The target was a DUF4183 domain-containing protein from Bacillales.

Target sequence: MPIIHRYFYIVTADLDLTNGVTLPATLFWNDNADNITEFTLFSPNGYVNLYINAVMQEGGIYTITPAALTIVPYNATLYRGTPIIIESLGFMTN

Starting antibody Fv, numbered sequentially along each chain: VH: EVQLVESGGGLVQPGGSLRLSCAASGFTVRNLYVHWVRQAPGKGLEWVASIIPIADDTSYADSVKGRFTISADTSKNTAYLQMNSLRAEDTAVYYCARDYGDYFDYWGQGTLVTVSS VL: DIQMTQSPSSLSASVGDRVTITCRASQSISNYVAWYQQKPGKAPKLLIYSSSNLQSGVPSRFSGSRSGTDFTLTISSLQPEDFATYYCQQFYSGTSTFGQGTKVEIK

Structure prediction before any mutation:
Amino acid sequence: MPIIHRYFYIVTADLDLTNGVTLPATLFWNDNADNITEFTLFSPNGYVNLYINAVMQEGGIYTITPAALTIVPYNATLYRGTPIIIESLGFMTN
Amino acid sequence: EVQLVESGGGLVQPGGSLRLSCAASGFTVRNLYVHWVRQAPGKGLEWVASIIPIADDTSYADSVKGRFTISADTSKNTAYLQMNSLRAEDTAVYYCARDYGDYFDYWGQGTLVTVSS
Amino acid sequence: DIQMTQSPSSLSASVGDRVTITCRASQSISNYVAWYQQKPGKAPKLLIYSSSNLQSGVPSRFSGSRSGTDFTLTISSLQPEDFATYYCQQFYSGTSTFGQGTKVEIK
């Protein structure tokens, strides 16, 4: 049975990605609109999807820990208002 | 090119205060964690404090809580460590380091703080 | 707090030897471990991140592995320039701690 957690952040000021950026979990809220203190991750028995402006991102452009999402250096800017969504999926067996 | 340069170390008496600076170039201090790590002479590495200005998030080791304050001036791309009520056991080389998610990939050269009568 | 228990505290080895250094985490921390090399008078240098990934520019004789809460740094064929102190570091849930360090001396 899959367990799915979703976390949401809206970029509050333009983010220059040229040298990378770390977004702590405390910037995000969950589906109940509650602020969170950490991401729930299920690795190795699960995985994460990252969506930037509703576009799924390849796994090589970011890393994630329970504390933070880090986006690697990239020649782009995330403009204010850009939605960032993290989807953490786990699998439980009974 | 990423660089971190510490400054502000020196000799100070017990109970005194000192402010360390970590000037960064090649990345935006606002966007990433910057850490202070210290190493007493002949000893191992000890994590001291961290800041990530985008989230206004700071953390401290128990050994320095209430005495040390980490801060940043994003307009100068610089992090600071304000050290108050210094003790002999705070004597160490203080490094600043950039945290790139789950490791420290760039470190400064270190600045020596000596707390002695 | 998550403790990283590093062993041995020191070792002596000859050029060409296989060297193994171990860290044990006090709880499950997934693969969030990095390894650093520090030479006297210098800042630490990153070798391995995410327990097994080799940092760019680091010689391939260095490798990292994980088994449960045990993490291992291996130097497959020790070279004279590998004389240094090695540290593990955990980075789980926004805190960080270092192992006590392992001094590697060339016989």
């Amino acid at each position: 049975m899959p367990i799915i957690h979703r976390y949401f952040y809206i970029v509050t000021a333009d983010l220059d990605l040229t040298n990378g950026v770390t977004l702590p979990a405390t910037l995000f809220w969950n589906d109940n609109a509650d602020n969170i203190t950490e991401f729930t991750l299920f690795s190795p028995n699960g995985y994460v999807n990252l969506y930037i402006n509703a576009v799924m991102q390849e796994g090589g452009i970011y890393t994630i820990t329970p504390a933070a999402l880090t986006i690697v250096p990239y020649n782009a800017t995330l403009y204010r208002g850009t939605p960032i969504i993290i989807e953490s999926l786990g699998f439980m067996t009974n | 090119e990423v660089q971190l340069v510490e400054s502000g170390g020196g000799l100070v008496q017990p109970g005194g205060s000192l402010r360390l600076s970590c000037a960064a170039s090649g990345f935006t201090v606002r966007n990433l964690y910057v850490h202070w790590v210290r190493q007493a002479p002949g000893k191992g590495l000890e994590w001291v404090a961290s800041i990530i200005p985008i989230a206004d998030d700071t953390s401290y080791a128990d050994s320095v809580k209430g005495r040390f304050t980490i801060s940043a001036d994003t307009s100068k791309n610089t992090a600071y460590l304000q050290m108050n009520s210094l003790r002999a056991e705070d004597t160490a080389v203080y490094y600043c380091a950039r945290d790139y998610g789950d490791y420290f990939d760039y470190w400064g050269q270190g600045t020596l703080v000596t707390v002695s009568s | 707090d998550i403790q990283m228990t590093q062993s041995p505290s020191s070792l002596s080895a000859s050029v060409g030897d296989r060297v193994t250094i171990t860290c044990r985490a006090s709880q499950s921390i997934s693969n969030y471990v990095a390894w650093y090399q520090q030479k006297p008078g210098k800042a630490p240098k990153l070798l391995i991140y995410s327990s097994s990934n080799l940092q760019s520019g680091v010689p391939s004789r260095f490798s990292g592995s994980r088994s449960g809460t045990d993490f291992t740094l291996t130097i497959s064929s020790l070279q004279p320039e590998d004389f240094a102190t090695y540290y593990c570091q955990q980075f789980y849930s926004g805190t960080s701690t270092f192992g006590q360090g392992t001094k590697v001396e060339i016989k």

All structures here were computed, and the binding outcomes come from assessing those models rather than from measurement.

## Mutant 1: heavy-chain Ile54Pro

In the heavy-chain Ile54Pro mutant, the predicted interaction with the target was weakened. Ile54, in CDR-H2, had rested lightly against a largely nonpolar patch made of target Leu15, Val21, Thr22, Leu23, Pro24 and Leu27. With proline, the model could not place the antibody reliably, so there were no new contacts to read. Proline has a short reach and restricts the backbone, and either property may have suited this loop poorly. The starting antibody remained the working design.

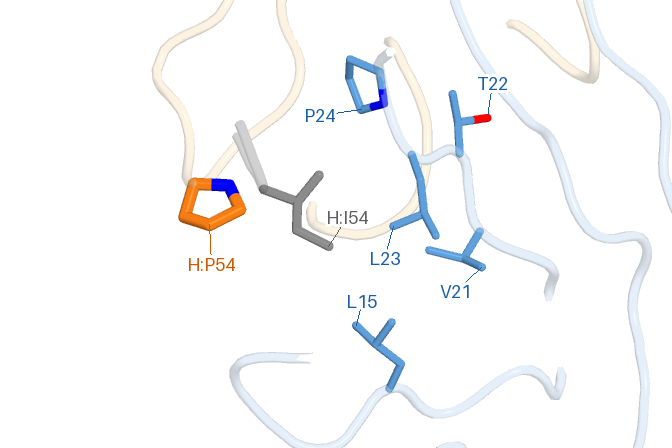
Heavy-chain Ile54Pro laid onto the earlier pose near target Leu15 and Val21 to Pro24, with the old side chain gray, the new one orange and target residues blue. Dashes in these pictures mark polar contacts in a single prediction; only those that persist from model to model count as bonds in the text.

## Mutant 2: heavy-chain Asn31Leu + light-chain Tyr32Trp + Tyr92Arg

Heavy-chain Asn31Leu + light-chain Tyr32Trp + Tyr92Arg was a predicted regression from the working design and was dropped. Heavy-chain Asn31 had hydrogen-bonded to the backbone of target Asp16, packed against Val21 and paired its own backbone with that of Thr22. Light-chain Tyr32 had hydrogen-bonded to the backbone of target Ile64 and lain against Thr65 and Pro66, while light-chain Tyr92 also covered Pro66.

The mutant had no dependable pose. Leucine cannot form a side-chain hydrogen bond, tryptophan lacks the tyrosine hydroxyl, and arginine replaces an aromatic ring with a flexible, charged group. Any of these could have been costly.

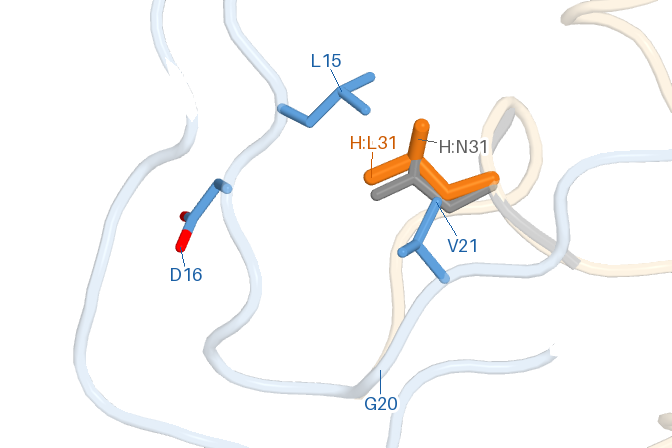
Heavy-chain Asn31Leu with target Leu15, Asp16, Gly20 and Val21.

## Mutant 3: heavy-chain Gly26Asp + Ile54Arg + light-chain Phe91Leu

Given heavy-chain Gly26Asp + Ile54Arg + light-chain Phe91Leu, the antibody was predicted to bind the target worse, and the set was discarded. Heavy-chain Gly26, in CDR-H1, had made a backbone hydrogen bond to target Asn19, and light-chain Phe91, in CDR-L3, had only grazed target Thr65. The mutant's placement was uncertain. Arginine at heavy-chain 54 would have brought a charge to the nonpolar patch, and aspartate may have disturbed a backbone shape that glycine allowed, but neither explanation was tested alone.

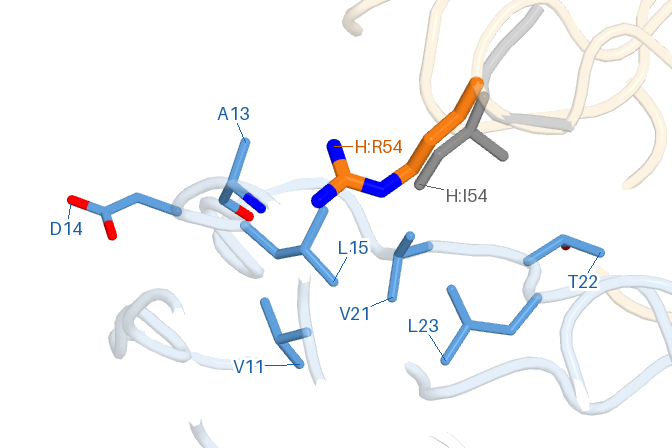
Heavy-chain Ile54Arg laid onto the earlier pose, with target Val11, Ala13 to Leu15 and Val21 to Leu23.

## Mutant 4: heavy-chain Tyr100Trp + light-chain Tyr32Ala + Gly94Asn

Heavy-chain Tyr100Trp + light-chain Tyr32Ala + Gly94Asn was a probable impairment in the predictions and was not kept. Heavy-chain Tyr100, in CDR-H3, had packed against target Val72 and Pro73, and light-chain Gly94 had been at the fringe of target Ala67. Again no trustworthy pose emerged. Alanine at light-chain 32 removed both the ring and the hydroxyl that had engaged target Ile64 to Pro66, a plausible cause, although the added bulk at the other positions could also have mattered.

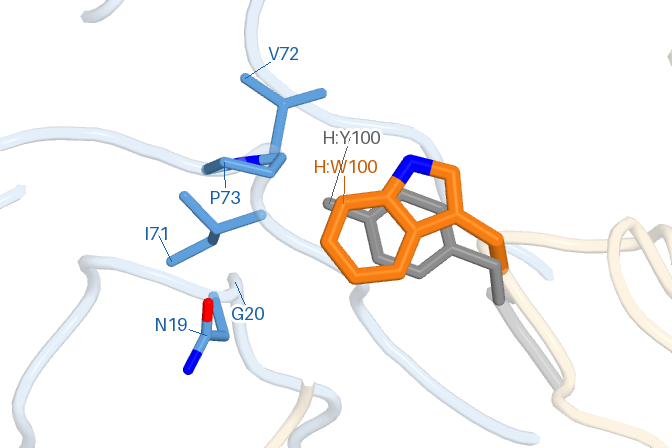
Heavy-chain Tyr100Trp with target Asn19, Gly20 and Ile71 to Pro73.

## Mutant 5: heavy-chain Ile54Leu

Heavy-chain Ile54Leu left the antibody a stronger predicted binder and became the working design. Leucine kept light contact with target Leu15, Val21, Thr22 and Leu23 but no longer brushed Pro24 or Leu27, so the gain did not come from reaching more of the target. Leucine is about as hydrophobic as isoleucine but branches farther from the backbone, which may have let it settle more comfortably. Together with the proline result, this suggested a preference for a flexible aliphatic side chain of the right shape.

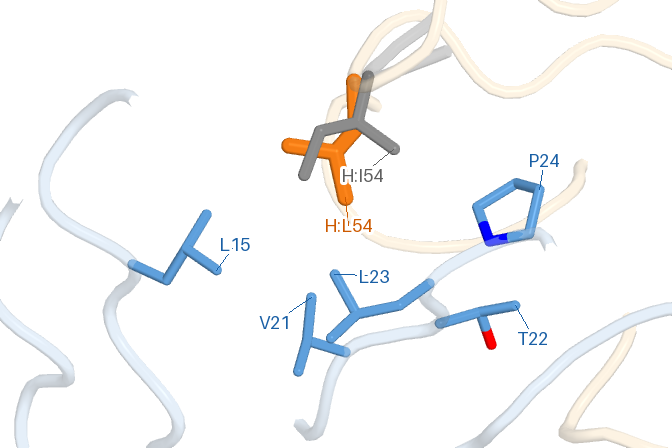
Heavy-chain Ile54Leu with target Leu15 and Val21 to Pro24.

## Mutant 6: heavy-chain Arg30Thr

With heavy-chain Arg30Thr, binding was expected to stay level with the working design, which was left unchanged. Arg30, in CDR-H1, had just reached target Ala13 and Leu15, whereas the shorter threonine made no consistent contact. Neither the positive charge nor that glancing touch appeared to contribute much.

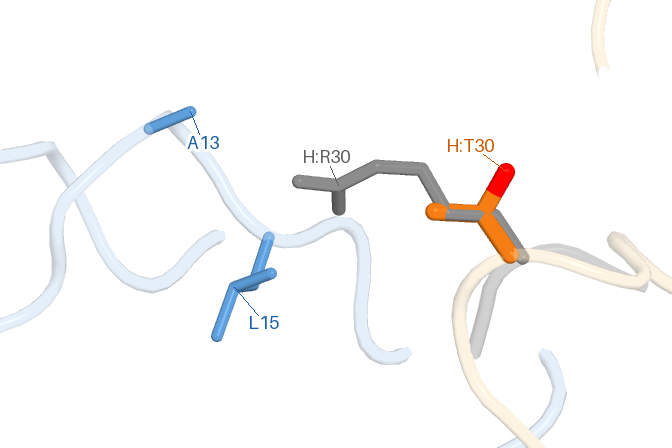
Heavy-chain Arg30Thr with target Ala13 and Leu15.

## Mutant 7: heavy-chain Asp57Glu + Tyr100Phe

In the heavy-chain Asp57Glu + Tyr100Phe mutant, the modelled interaction was strengthened, and both substitutions were carried forward. Asp57, in CDR-H2, had only skimmed target Pro24 and Thr26, while glutamate, longer by a methylene, packed against Pro24. In the working design, heavy-chain Tyr100 had been packing against target Pro73 alone. Phenylalanine lay across Gly20, Thr70, Val72 and Pro73.

Losing the hydroxyl may have let the ring sit closer to this fairly nonpolar surface. Both positions gained packing, however, so the credit could not be divided.

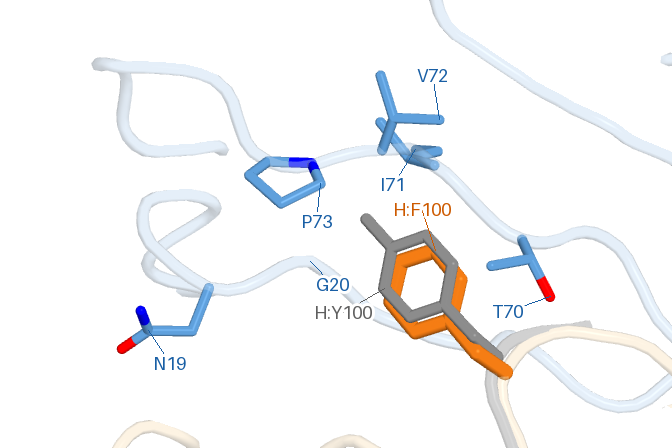
Heavy-chain Tyr100Phe with target Asn19, Gly20 and Thr70 to Pro73.

## Mutant 8: heavy-chain Leu32Gly

Heavy-chain Leu32Gly was a large predicted regression and was rejected. Leu32 had packed against target Val21, and without it the model found no reliable binding arrangement. Glycine removes the hydrophobic side chain and also loosens the backbone. It may therefore have unsettled the adjoining part of CDR-H1, which ran along the target's Val21 to Pro24 strand.

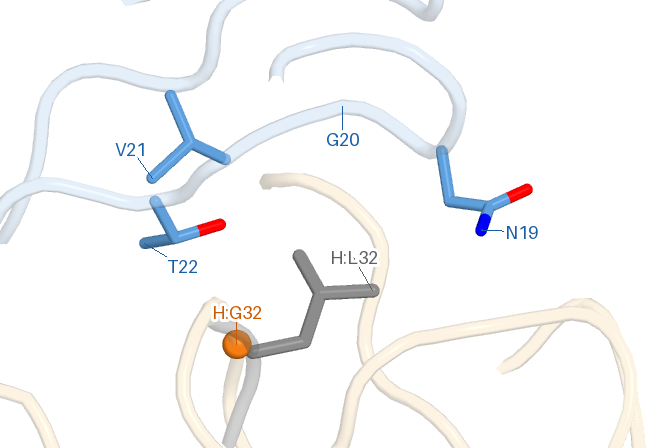
Heavy-chain Leu32Gly with target Asn19 to Thr22.

## Mutant 9: heavy-chain Tyr103Arg

Given heavy-chain Tyr103Arg, the antibody was predicted to bind better, and this became the working design. Neither tyrosine nor arginine at this CDR-H3 position touched the target consistently, so the contacts did not explain the gain. An indirect effect on loop shape or charge balance was possible.

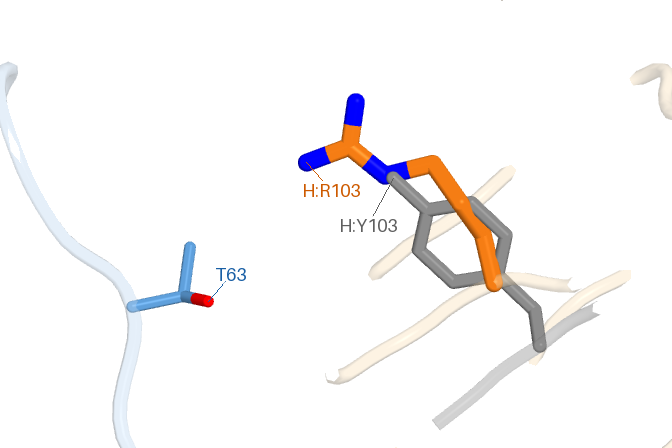
Heavy-chain Tyr103Arg with target Thr63.

## Mutant 10: heavy-chain Tyr33Asn

Heavy-chain Tyr33Asn was a probable impairment, and a large one, so the tyrosine stayed. Its ring, in CDR-H1, had packed against target Thr22 and Pro24, whereas asparagine only grazed Thr22. Elsewhere, heavy-chain Ile52 lost its packing with Thr22, and heavy-chain Phe100 came away from target Gly20. Heavy-chain Glu57 gained packing and a hydrogen bond with target Thr26, without making up the loss. Aromatic rings sit well against proline, and a small polar amide apparently could not supply that broad surface.

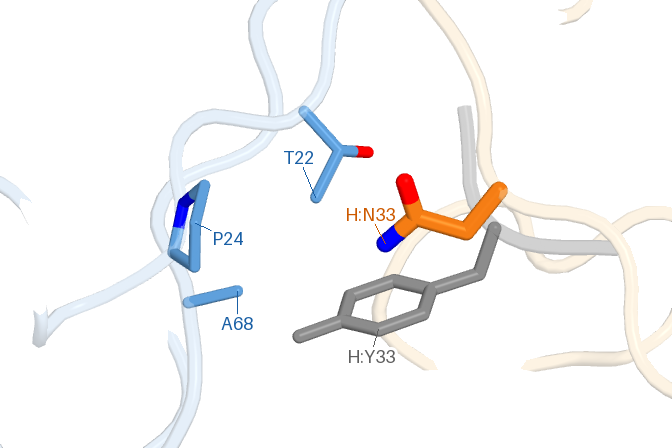
Heavy-chain Tyr33Asn with target Thr22, Pro24 and Ala68.

## Mutant 11: light-chain Ser93Thr + Thr95Pro

Light-chain Ser93Thr + Thr95Pro left the antibody an equally good binder by prediction, and the pair was not adopted. In CDR-L3, Ser93 had lightly touched target Ala67, and threonine instead hydrogen-bonded to target Glu38. Position 95 made no lasting contact with either side chain. Heavy-chain Glu57 again bonded to target Thr26. Exposed polar groups already bond with water, which may be why the new hydrogen bonds brought no net benefit.

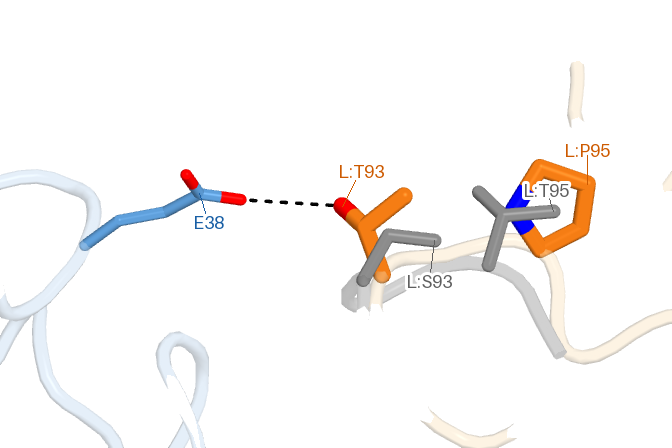
Light-chain Ser93Thr + Thr95Pro with target Glu38.

## Mutant 12: heavy-chain Gly26His + Ala55Gln + light-chain Ser30His

With heavy-chain Gly26His + Ala55Gln + light-chain Ser30His, binding was expected to fall far below that of the working design, and none was retained. Heavy-chain Gly26 had by then been only brushing target Asn19, heavy-chain Ala55 had nestled against target Pro24 and Leu27, and light-chain Ser30 had hydrogen-bonded to target Ser43. The mutant could not be positioned with confidence. Every substitution enlarged a small residue, so crowding was a reasonable guess, perhaps where glutamine replaced the closely packed alanine, but no single cause was isolated.

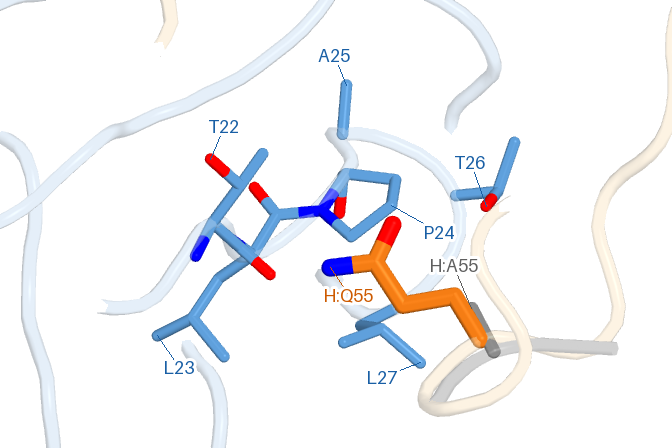
Heavy-chain Ala55Gln laid onto the earlier pose, with target Thr22 to Leu27.

## Mutant 13: light-chain Asn53Ser

In the light-chain Asn53Ser mutant, the predicted interaction was preserved, and the working design stayed as it was. This CDR-L2 position had no regular contact with the target before or after. Exchanging small polar residues away from the interface evidently changed little.

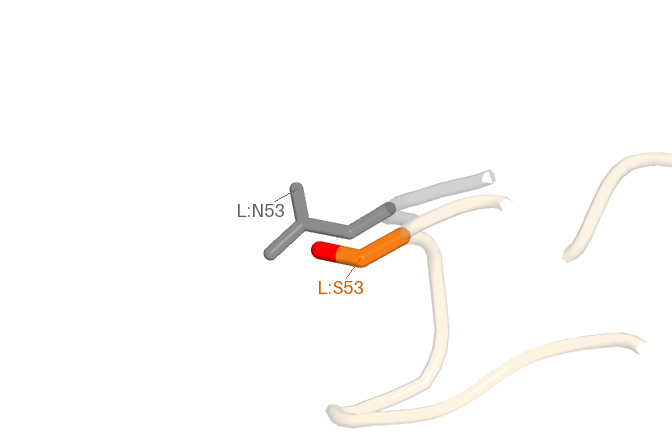
Light-chain Asn53Ser, with no target residue close enough to be drawn.

## Mutant 14: heavy-chain Gly101Ser

Heavy-chain Gly101Ser was a predicted step back from the working design and was set aside. Gly101, in CDR-H3, had lain loosely beside target Thr65 and Thr70. Serine hydrogen-bonded to target Thr63 and packed against Thr70, and the bond between heavy-chain Glu57 and target Thr26 reappeared.

Meanwhile, heavy-chain Phe100 lost its packing with target Gly20 and Val72, and light-chain Tyr32 lost its hydrogen bond to the target Ile64 backbone. Even a small side chain seemed to shift the surrounding loops, costing more than its own contacts repaid.

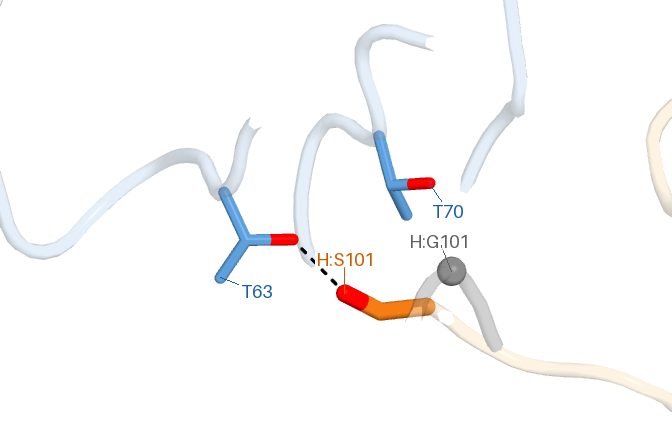
Heavy-chain Gly101Ser with target Thr63 and Thr70.

## Mutant 15: heavy-chain Tyr33Val

Given heavy-chain Tyr33Val, the antibody was predicted to bind far worse, and tyrosine was again retained. Valine still packed against target Thr22 but did not reach Pro24, and heavy-chain Ile52 once more lost its packing with Thr22. New contacts from heavy-chain Leu54 to target Leu15, and from heavy-chain Glu57 to target Thr26, did not compensate. Since polar asparagine and nonpolar valine both fared badly, the position probably needed the size and flat face of the ring, beyond simple hydrophobicity.

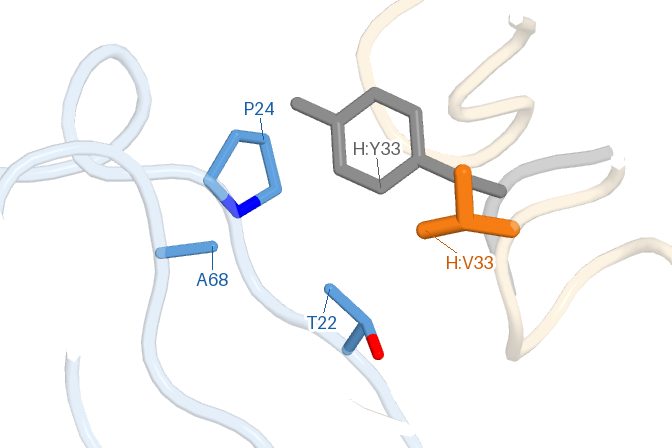
Heavy-chain Tyr33Val with target Thr22, Pro24 and Ala68.

## Mutant 16: heavy-chain Thr28Ser + Asp99Leu + light-chain Phe91Leu

Heavy-chain Thr28Ser + Asp99Leu + light-chain Phe91Leu was a probable improvement in the predictions and became the working design. Neither heavy-chain position contacted the target consistently before or after, and light-chain Leu91 grazed target Thr65 as phenylalanine had. Heavy-chain Phe100 lost its packing with target Gly20, while heavy-chain Glu57 gained the hydrogen bond to target Thr26.

That bond had also appeared in level and weaker mutants, so the contacts offered no clear explanation. Phe91Leu had been part of mutant 3 as well, a reminder that a combination's result says little about each member.

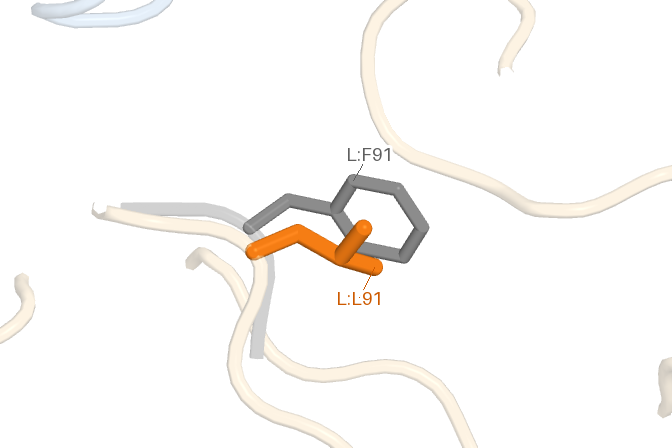
Light-chain Phe91Leu, with no target residue near enough to be drawn.

## The resulting design

The best design overall was mutant 16, which carried heavy-chain Thr28Ser + Ile54Leu + Asp57Glu + Asp99Leu + Tyr100Phe + Tyr103Arg and light-chain Phe91Leu. It was predicted to bind far better than the starting antibody, with a confidently modelled interface.

Final sequence: VH: EVQLVESGGGLVQPGGSLRLSCAASGFSVRNLYVHWVRQAPGKGLEWVASIIPLADETSYADSVKGRFTISADTSKNTAYLQMNSLRAEDTAVYYCARLFGDRFDYWGQGTLVTVSS VL: DIQMTQSPSSLSASVGDRVTITCRASQSISNYVAWYQQKPGKAPKLLIYSSSNLQSGVPSRFSGSRSGTDFTLTISSLQPEDFATYYCQQLYSGTSTFGQGTKVEIK

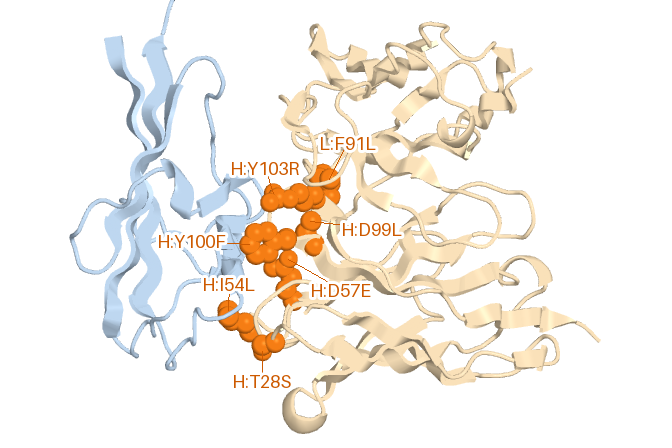
The whole final complex, with the target pale blue, the antibody pale orange and the side chains that differ from the start as orange spheres.

## What the predictions favored

The predictions favored close packing along the target's Val21 to Pro24 strand. Heavy-chain Asn31 paired with the Thr22 backbone, hydrophobic Leu32 covered Gly20 to Thr22, and Tyr33 and Ile52 lay against Thr22 and Pro24. Nearby, the best model had leucine at heavy-chain 54 against target Leu15 and Leu23, a small alanine at 55 against Pro24 and Leu27, and glutamate at 57 reaching Pro24 and Thr26.

On the neighboring surface, the favored design placed heavy-chain Phe100 on target Thr70, Val72 and Pro73, kept glycine at 101, and rested Asp102 against target Thr63. Light-chain Tyr32 and Tyr92 covered target Pro66, with Tyr32 also bonding to the Ile64 backbone, although these tyrosines were only ever changed in combinations.

The clearest things to avoid were stripping the side chain from heavy-chain 32, shrinking the ring at 33, and putting proline at 54 or serine at 101. Extra hydrogen bonds did not reliably improve predicted binding, and they did not make up for lost packing.